Designing a small binder for the ribonuclease VapC

The site on the bacterial ribonuclease VapC poses a problem of mixed chemistry. Alanines, isoleucines and a proline offer nonpolar surface, but around them lie lysines, glutamates and glutamines that are comfortable in water. A binder has to cover the nonpolar part without stranding the polar groups. Every structure and binding change here comes from a computational model assessing predicted interfaces, and none is measured.

The target sequence is MAARYLLDTNILSHLVREPQGVVARRIAKLGEEKVCTSIVVACELRYGAAKRGSAKLTKQVEAILGAIEILPFEADADRHYAAIRSALERKGTSIGANDMLIAAHARAVDAVCVTDNQAEFKRVPSLKTENWLA

The starting binder, a helical protein of 91 residues, is DDELAREIRRLRRAARRYDRNRRDEEAEIRWMILFFARFLEALDPDEALDLIESLLEQVREIAEDDSEETREAIAALERIRDALIEEIRRR

Co-folded model of the target and the binder:
């Protein structure tokens, strides 16, 4: 099974701002079929554009989301979410609520979670991470 | 505006002549062009010009050979750049 990379909200936000930057080059080298994102990330990006009320930003976000496979959050991700949240609560640590969903999603599909915040996501047991902005 | 849209469509056609199953510089160029074409439509002319010039530089760096597909893609990008320069000057 070929490795897949699931891009978090911060990585895709960087791609929106820097369409000629390192994120775009990494996707091009890996091949688009190996790169995806979560429906949770799409929610966050679309909310950010809607909150600003910018038609231009909305078009930019939709251009990005149209170029990358968006995976649905479905069965098995719910079990991963429950396990992740329980483990973090037992350790007395926390990560963002949507970050927990994203982490669960990446783990459920056995993808590397691509993020610029490895310190937060490394708290999640058995989650592979990479930082494409380092 | 109509001219820019037409040139973007020509760029997409040029990019589609690359084989998407190759995992070499041509596949990299193909994806970059198709991705940038989507984003070009979402940008103001000044931003689009900056992006197209960056894309030209990157394609020229990646493309070590002088394939017909690469020559056509570069020519299409150059036509878009020129159309953007003219559009900005008309403002």
């Amino acid at each position: 099974m070929a490795a897949r990379y699931l891009l978090d909200t911060n990585i895709l936000s960087h791609l929106v701002r820097e369409p000629q930057g390192v994120v775009a080059r990494r996707i091009a080298k890996l091949g688009e079929e190996k790169v995806c994102t979560s429906i949770v990330v799409a929610c966050e990006l679309r909310y950010g554009a809607a909150k600003r009320g910018s038609a231009k930003l909305t078009k930019q976000v939709e251009a990005i989301l149209g170029a990358i496979e968006i995976l649905p959050f479905e069965a098995d991700a719910d079990r991963h979410y429950a396990a992740i949240r329980s483990a973090l609560e037992r350790k007395g640590t926390s990560i963002g609520a949507n970050d927990m969903l994203i982490a669960a999603h990446a783990r459920a599909v056995d993808a590397v979670c691509v993020t610029d915040n490895q310190a937060e996501f490394k708290r999640v047991p058995s989650l592979k991470t990479e930082n494409w902005l380092a | 505006d109509d001219e820019l849209a037409r040139e973007i469509r020509r760029l997409r056609r040029a990019a589609r002549r690359y084989d998407r199953n190759r995992r070499d510089e041509e596949a990299e160029i193909r994806w970059m062009i198709l991705f940038f074409a989507r984003f070009l439509e979402a940008l103001d002319p000044d931003e689009a010009l900056d992006l197209i010039e960056s894309l030209l530089e990157q394609v020229r760096e990646i493309a070590e050979d002088d394939s017909e597909e690469t020559r056509e893609a570069i020519a299409a990008l150059e036509r878009i750049r020129d159309a953007l320069i003219e559009e900005i000057r008309r403002r």

The binder's second helix lies across the site, with W31 on the target's A24, I27, A28 and E32, and F35 and F39 on the patch around the target's P19 and I64. Its third helix meets the target's Q20 and K56. Substitutions always refer to the binder, and each variant is built from and compared with the incumbent, the best design so far.

Predicted binding after F35L, R38H, F39Y and L43R is much weaker. The variant has no reliable bound position, so its contacts cannot be read. Both phenylalanines had covered the target's P19 and I64, R38 had rested on the target's G66 and A67, and L43 had only grazed the surface. A tyrosine hydroxyl may be awkward in that nonpolar patch, but any of these changes could contribute.

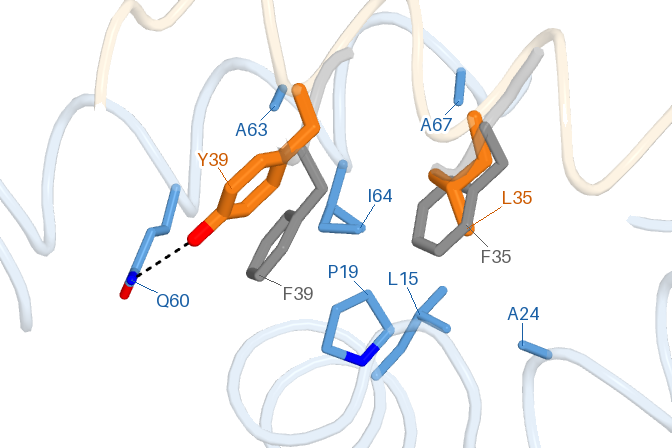
F39Y and F35L near the target's L15, P19, I64 and A67, with old side chains gray, new ones orange and target residues blue. Here and below, any dashes link polar atoms that lie close in one sampled model; a bond that most other predictions lack is treated as absent in the text.

In this model, F35L with L51Y appears to leave the binder better at binding the target. Leucine keeps only the target's P19, giving up L15, I64 and A67. On the third helix, Y51 covers the target's P19 and Q20 as leucine did, perhaps helped by its broad ring. The binder's R30 gains a salt bridge to the target's E32 and its Q58 a hydrogen bond to the target's Q20, while its M32 and F36 lose packing. This variant becomes the incumbent, so F35L alone is unlikely to explain the previous loss.

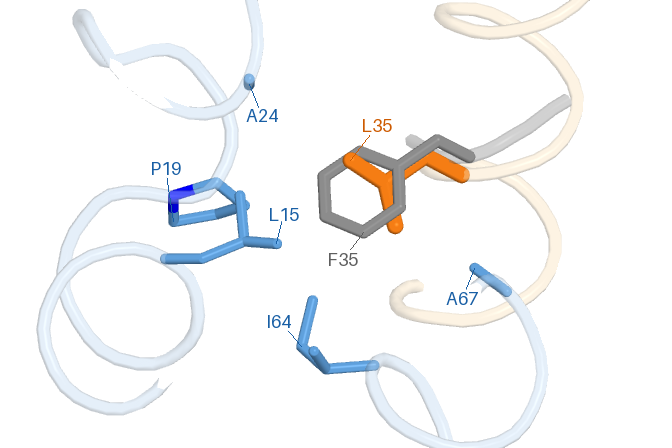
F35L beside the target's L15, P19, A24, I64 and A67.

With M32L, L43H and E47S installed, the binder is predicted to prove far inferior. L32 actually packs more widely, on the target's A24, R25 and A28, and H43 makes no lasting contact. Serine, short and neutral, loses E47's salt bridge to the target's K56, although the binder's D44 picks up that lysine. The bridge from the binder's E28 to the target's K29 also goes. Lost charge pairing may outweigh the added packing.

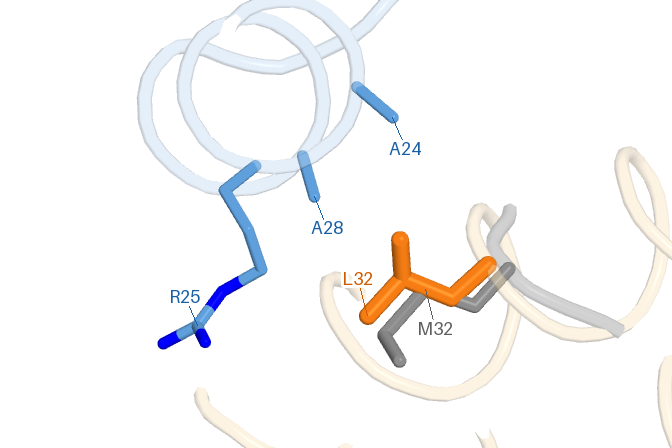
M32L beside the target's A24, R25 and A28.

If R23Q, F39H, E47D and Y51M were made, binding would probably be severely compromised, the model says. Q23 gains a hydrogen bond to the target's E33, and H39 and M51 keep their predecessors' packing partners. However, histidine brings polar atoms against the target's P19 and I64, and D47, a carbon shorter than glutamate, no longer reaches the target's K56. Either could be costly.

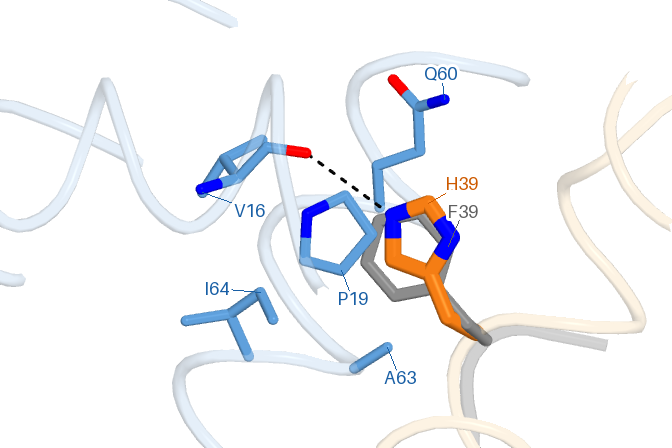
F39H among the target's V16, P19, Q60, A63 and I64.

Computed binding after E28Q, M32H and S54N is stronger. Q28 still lies on the target's A28 and K29, though without the salt bridge, which is evidently dispensable. H32 rests on the target's R25 and A28, where methionine had hardly touched, and its polar ring may suit this partly charged edge. N54 gives up serine's hydrogen bond to the target's Q20, while the binder's Y51 gains a backbone hydrogen bond with that residue. All three substitutions carry forward.

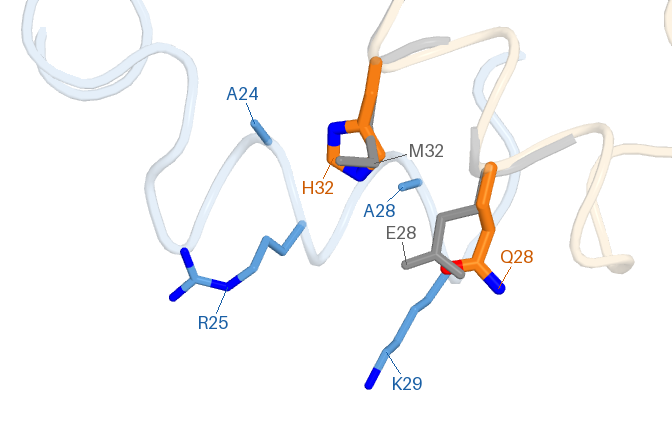
E28Q and M32H beside the target's A24, R25, A28 and K29.

The substitutions R23E, R38M, F39D and E41Y appear in this model to leave the binder far worse at binding. No dependable complex emerges. Positions 23 and 41 had little contact to lose, but R38 had hydrogen-bonded to the backbone of the target's G66, which methionine's side chain cannot do. Aspartate at 39 would also put a charge against the target's P19 and I64, where shedding its water should be expensive.

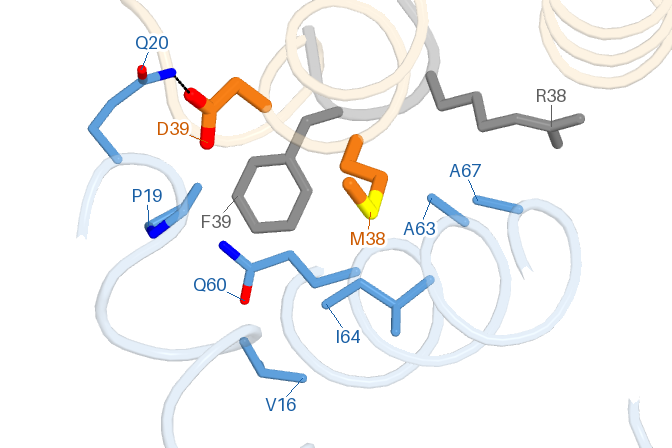
R38M and F39D near the target's P19, Q60, A63, I64 and A67.

With D46E and R60E installed, the binder is expected to be roughly equivalent. Neither third-helix position holds a contact with the target before or after, which may be why even a charge reversal passes unnoticed. The incumbent stays.

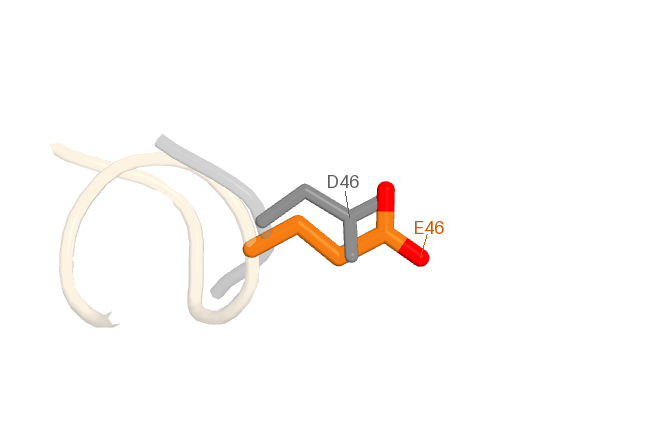
D46E, with no target residue near enough to draw.

If Q28N, A42E, E47H and Q58P were made, modelled binding would probably suffer badly. The binder has no convincing placement. Its A42, in a loop, had sat against the target's K59 and Q60, with a backbone hydrogen bond to the latter, and glutamate may crowd that approach. Asparagine shortens the reach from 28, histidine removes the negative charge facing the target's K56, and proline could kink the third helix.

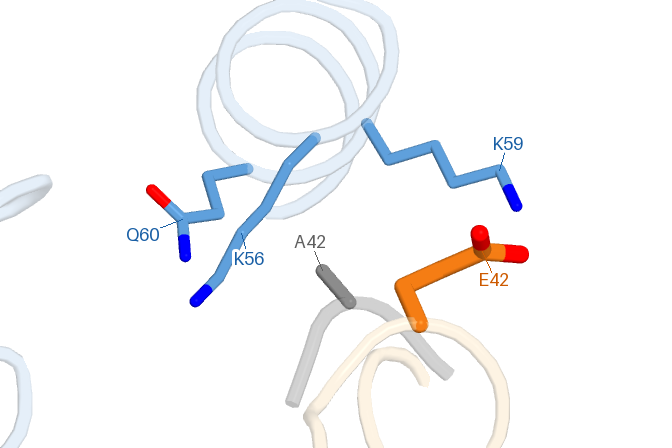
A42E beside the target's K56, K59 and Q60, with the variant laid onto the earlier design's pose.

Binding after R38L, E41A, A42L and E47F is predicted to be far weaker. Again the model cannot place the binder with confidence. All the new side chains are nonpolar, so those at 38 and 47 cannot serve the target's G66 backbone or its K56, and leucine adds bulk where alanine fitted. Extra hydrophobicity seems a poor trade for specific polar partners.

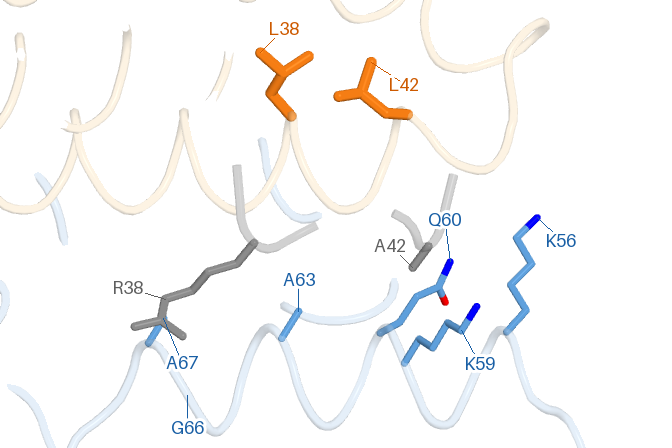
R38L and A42L near the target's K59, Q60, G66 and A67, with the variant laid onto the earlier design's pose.

In this model, N21G and R23G leave the binder about as good at binding as before. Both lie in the loop before the second helix, and neither engages the target steadily in either form. The loop apparently tolerates flexible glycines, but the incumbent is retained.

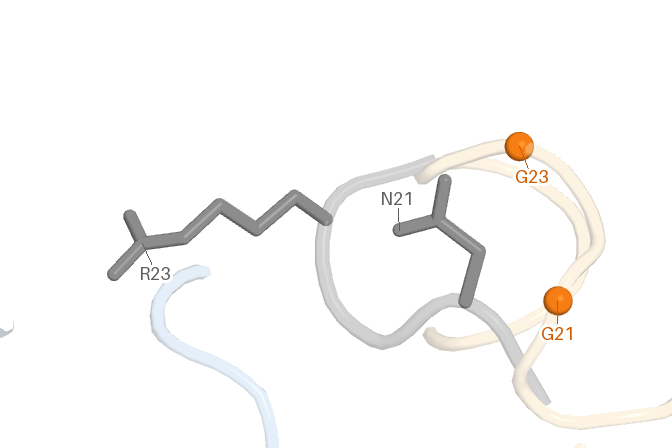
R23G and N21G, with the old binder laid onto the new pose and no target residue close enough to draw.

With R22H, W31Y, A42T and L55I installed, the prediction is a much inferior binder. Its bound position becomes uncertain. R22 and L55 had little or no contact, whereas W31 had covered the target's I27, A28, E32 and A67 and hydrogen-bonded to the A24 backbone. Tyrosine is smaller and carries its donor elsewhere, so it may not do both jobs. Threonine also adds a branch at the close-fitting position 42.

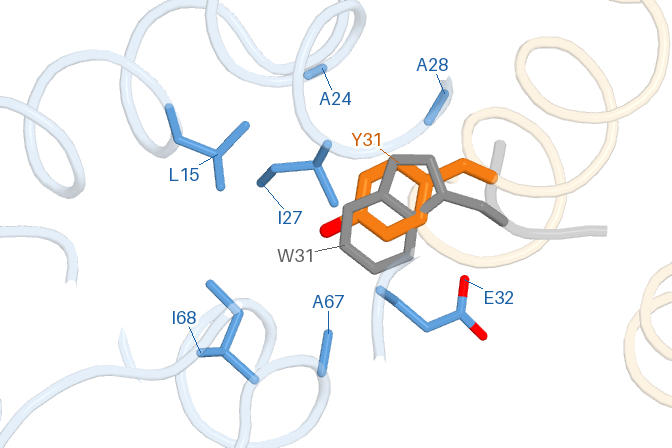
W31Y among the target's A24, I27, A28, E32 and A67.

If R22E, R23G, F39M and E87M were made, binding would probably be improved, according to the model. Only position 39 touches the target, and methionine keeps phenylalanine's partners there, P19, Q60 and I64. A flexible nonpolar chain may settle well into this patch, consistent with the poor showing of variants bearing the more polar tyrosine, histidine or aspartate. The contacts do not single out a cause, and all four substitutions enter the incumbent.

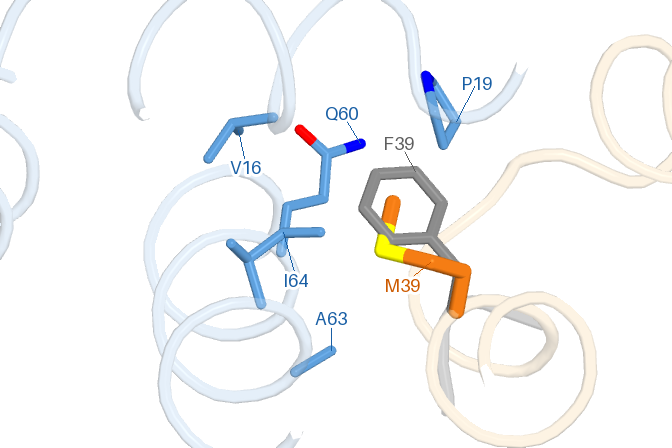
F39M among the target's V16, P19, Q60, A63 and I64.

Computed binding after R38W, A42F, E47L and D50V is much weaker. No trustworthy arrangement is found. Large rings replace the arginine at the target's G66 and the alanine at its K59 and Q60, possibly holding the surfaces apart. Leucine cannot pair with the target's K56, while D50 had merely brushed its Q20.

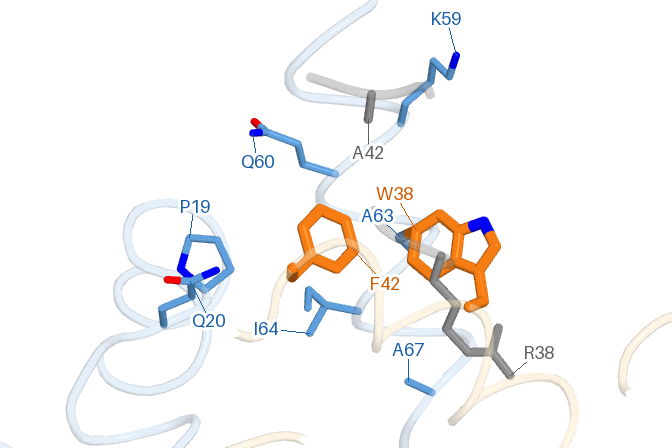
R38W and A42F near the target's K59, Q60, A63 and A67.

E25S with Q58A appears in this model to leave the binder worse at binding. Neither position, on the second and third helices respectively, has a steady target contact before or after. Yet the backbone hydrogen bond between the binder's Y51 and the target's Q20 disappears, suggesting an indirect shift in how the binder sits.

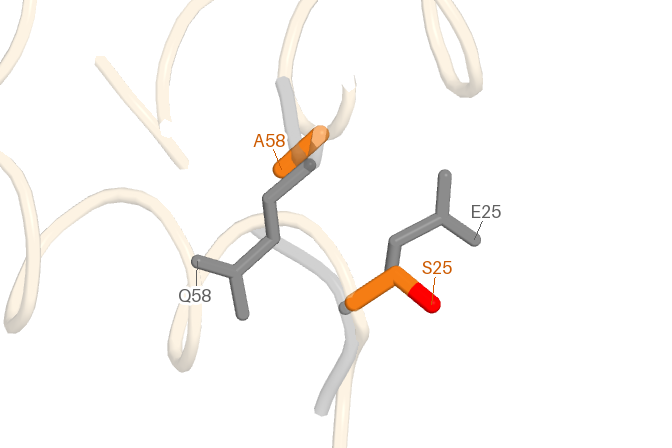
Q58A and E25S, with no target residue within drawing range.

With Q28M and Y51S installed, the binder is predicted to prove markedly inferior. It lacks a credible bound position. Serine is too small to cover the target's P19 and Q20 as tyrosine did, and methionine removes a polar amide beside the target's K29. The lost ring is a plausible cause, though the two effects are not separated.

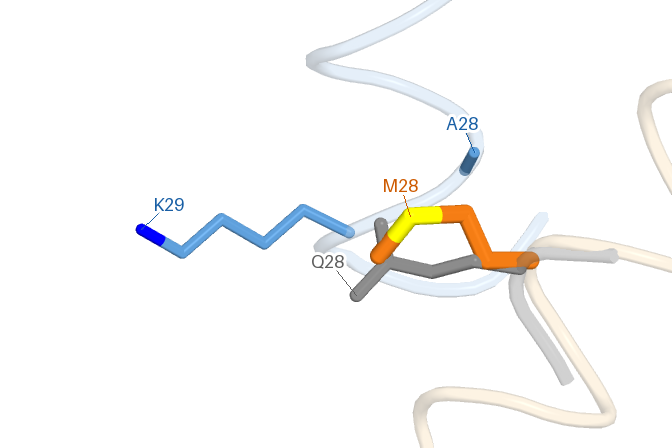
Q28M beside the target's A28 and K29.

If I8L, N21G, A27S and I62L were made, predicted binding would probably be improved. G21 now skims the target's G31, E32 and E33, and S27 skims its A28, where neither position had steady contact. L8 and L62 stay out of the interface. Such light touches explain little, and N21G appeared earlier in a neutral variant, so subtle adjustment of the fold is only a guess. This variant becomes the incumbent.

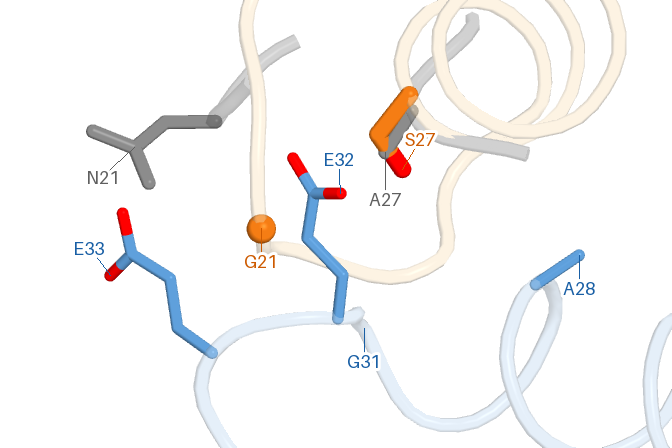
N21G and A27S near the target's A28, G31, E32 and E33, with the old binder laid onto the new pose.

Modelled binding after E41L, I52L and I80V is about the same. Leucine at 41 only grazes the target's K59, as glutamate did, so that charge seems to contribute little. The other two positions remain out of contact, and nothing is carried forward.

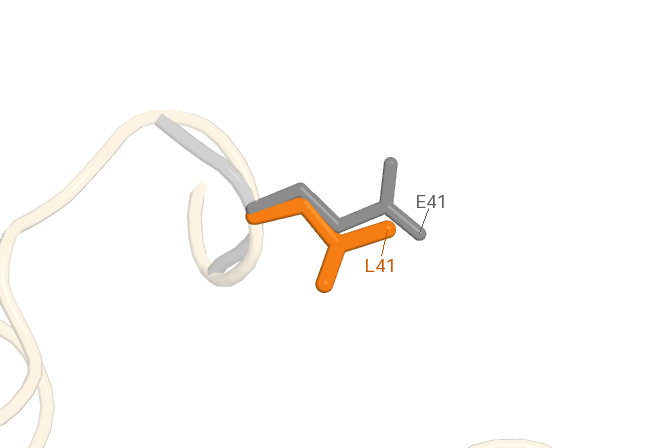
E41L, with no target residue close enough to show.

In this model, R20E, L35V, R38Q and E41Q appear to leave the binder much worse at binding. The binder's R20 had formed salt bridges with the target's E32 and E33, and glutamate instead brings a like charge near E32. The shorter V35 scarcely reaches the target's P19. Q38 hydrogen-bonds to the target's A63 backbone but loses G66 and A67, while position 41 remains marginal. Added packing by the binder's W31 and M39 apparently cannot offset these changes.

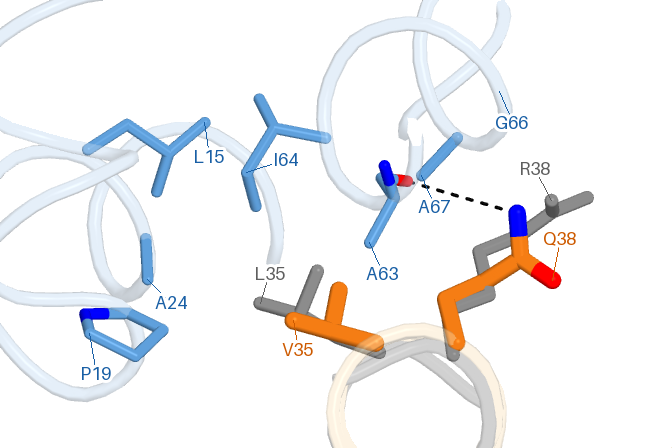
R38Q and L35V near the target's P19, A63, I64, G66 and A67.

The best design overall is the one completed by I8L, N21G, A27S and I62L. It is predicted to bind far better than the start, with a confidently modelled interface.

Its sequence is DDELARELRRLRRAARRYDRGEGDEESQIRWHILLFARMLEALDPDEALDYIENLLEQVRELAEDDSEETREAIAALERIRDALIEMIRRR

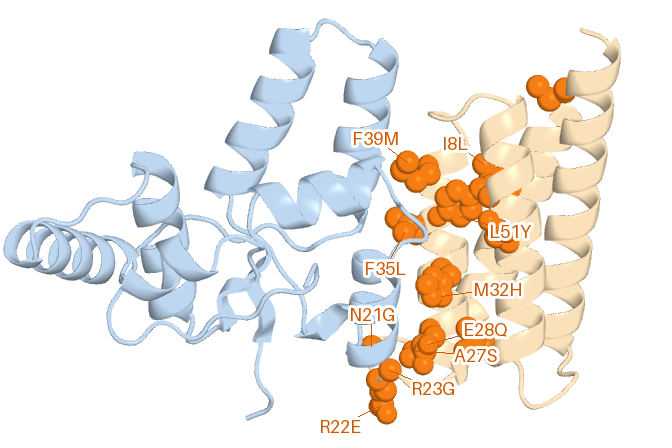
The whole final complex, with the target pale blue, the binder pale orange and side chains that differ from the start as orange spheres.

The predictions favor a nonpolar center, with leucine at binder position 35 and methionine at 39 over the target's P19 patch. Tryptophan at 31 covers the target's I27, A28 and A67, and tyrosine at 51 covers its P19 and Q20. At the edge, the binder's Q28 and H32 provide polar side chains that pack around the target's A28.

Around that center, they favor arginines at binder positions 20 and 30 facing the target's acidic E32 region, arginine at 38 reaching its G66 backbone, a full-length glutamate at 47 for its K56, and a small alanine at 42 against its K59 and Q60. They argue against polarity at 39, bulk at 42, smaller side chains at 31 or 51, negative charge at 20, and replacing R38 or E47. Because the substitutions came in groups, these preferences are inferences, best supported where several variants agree.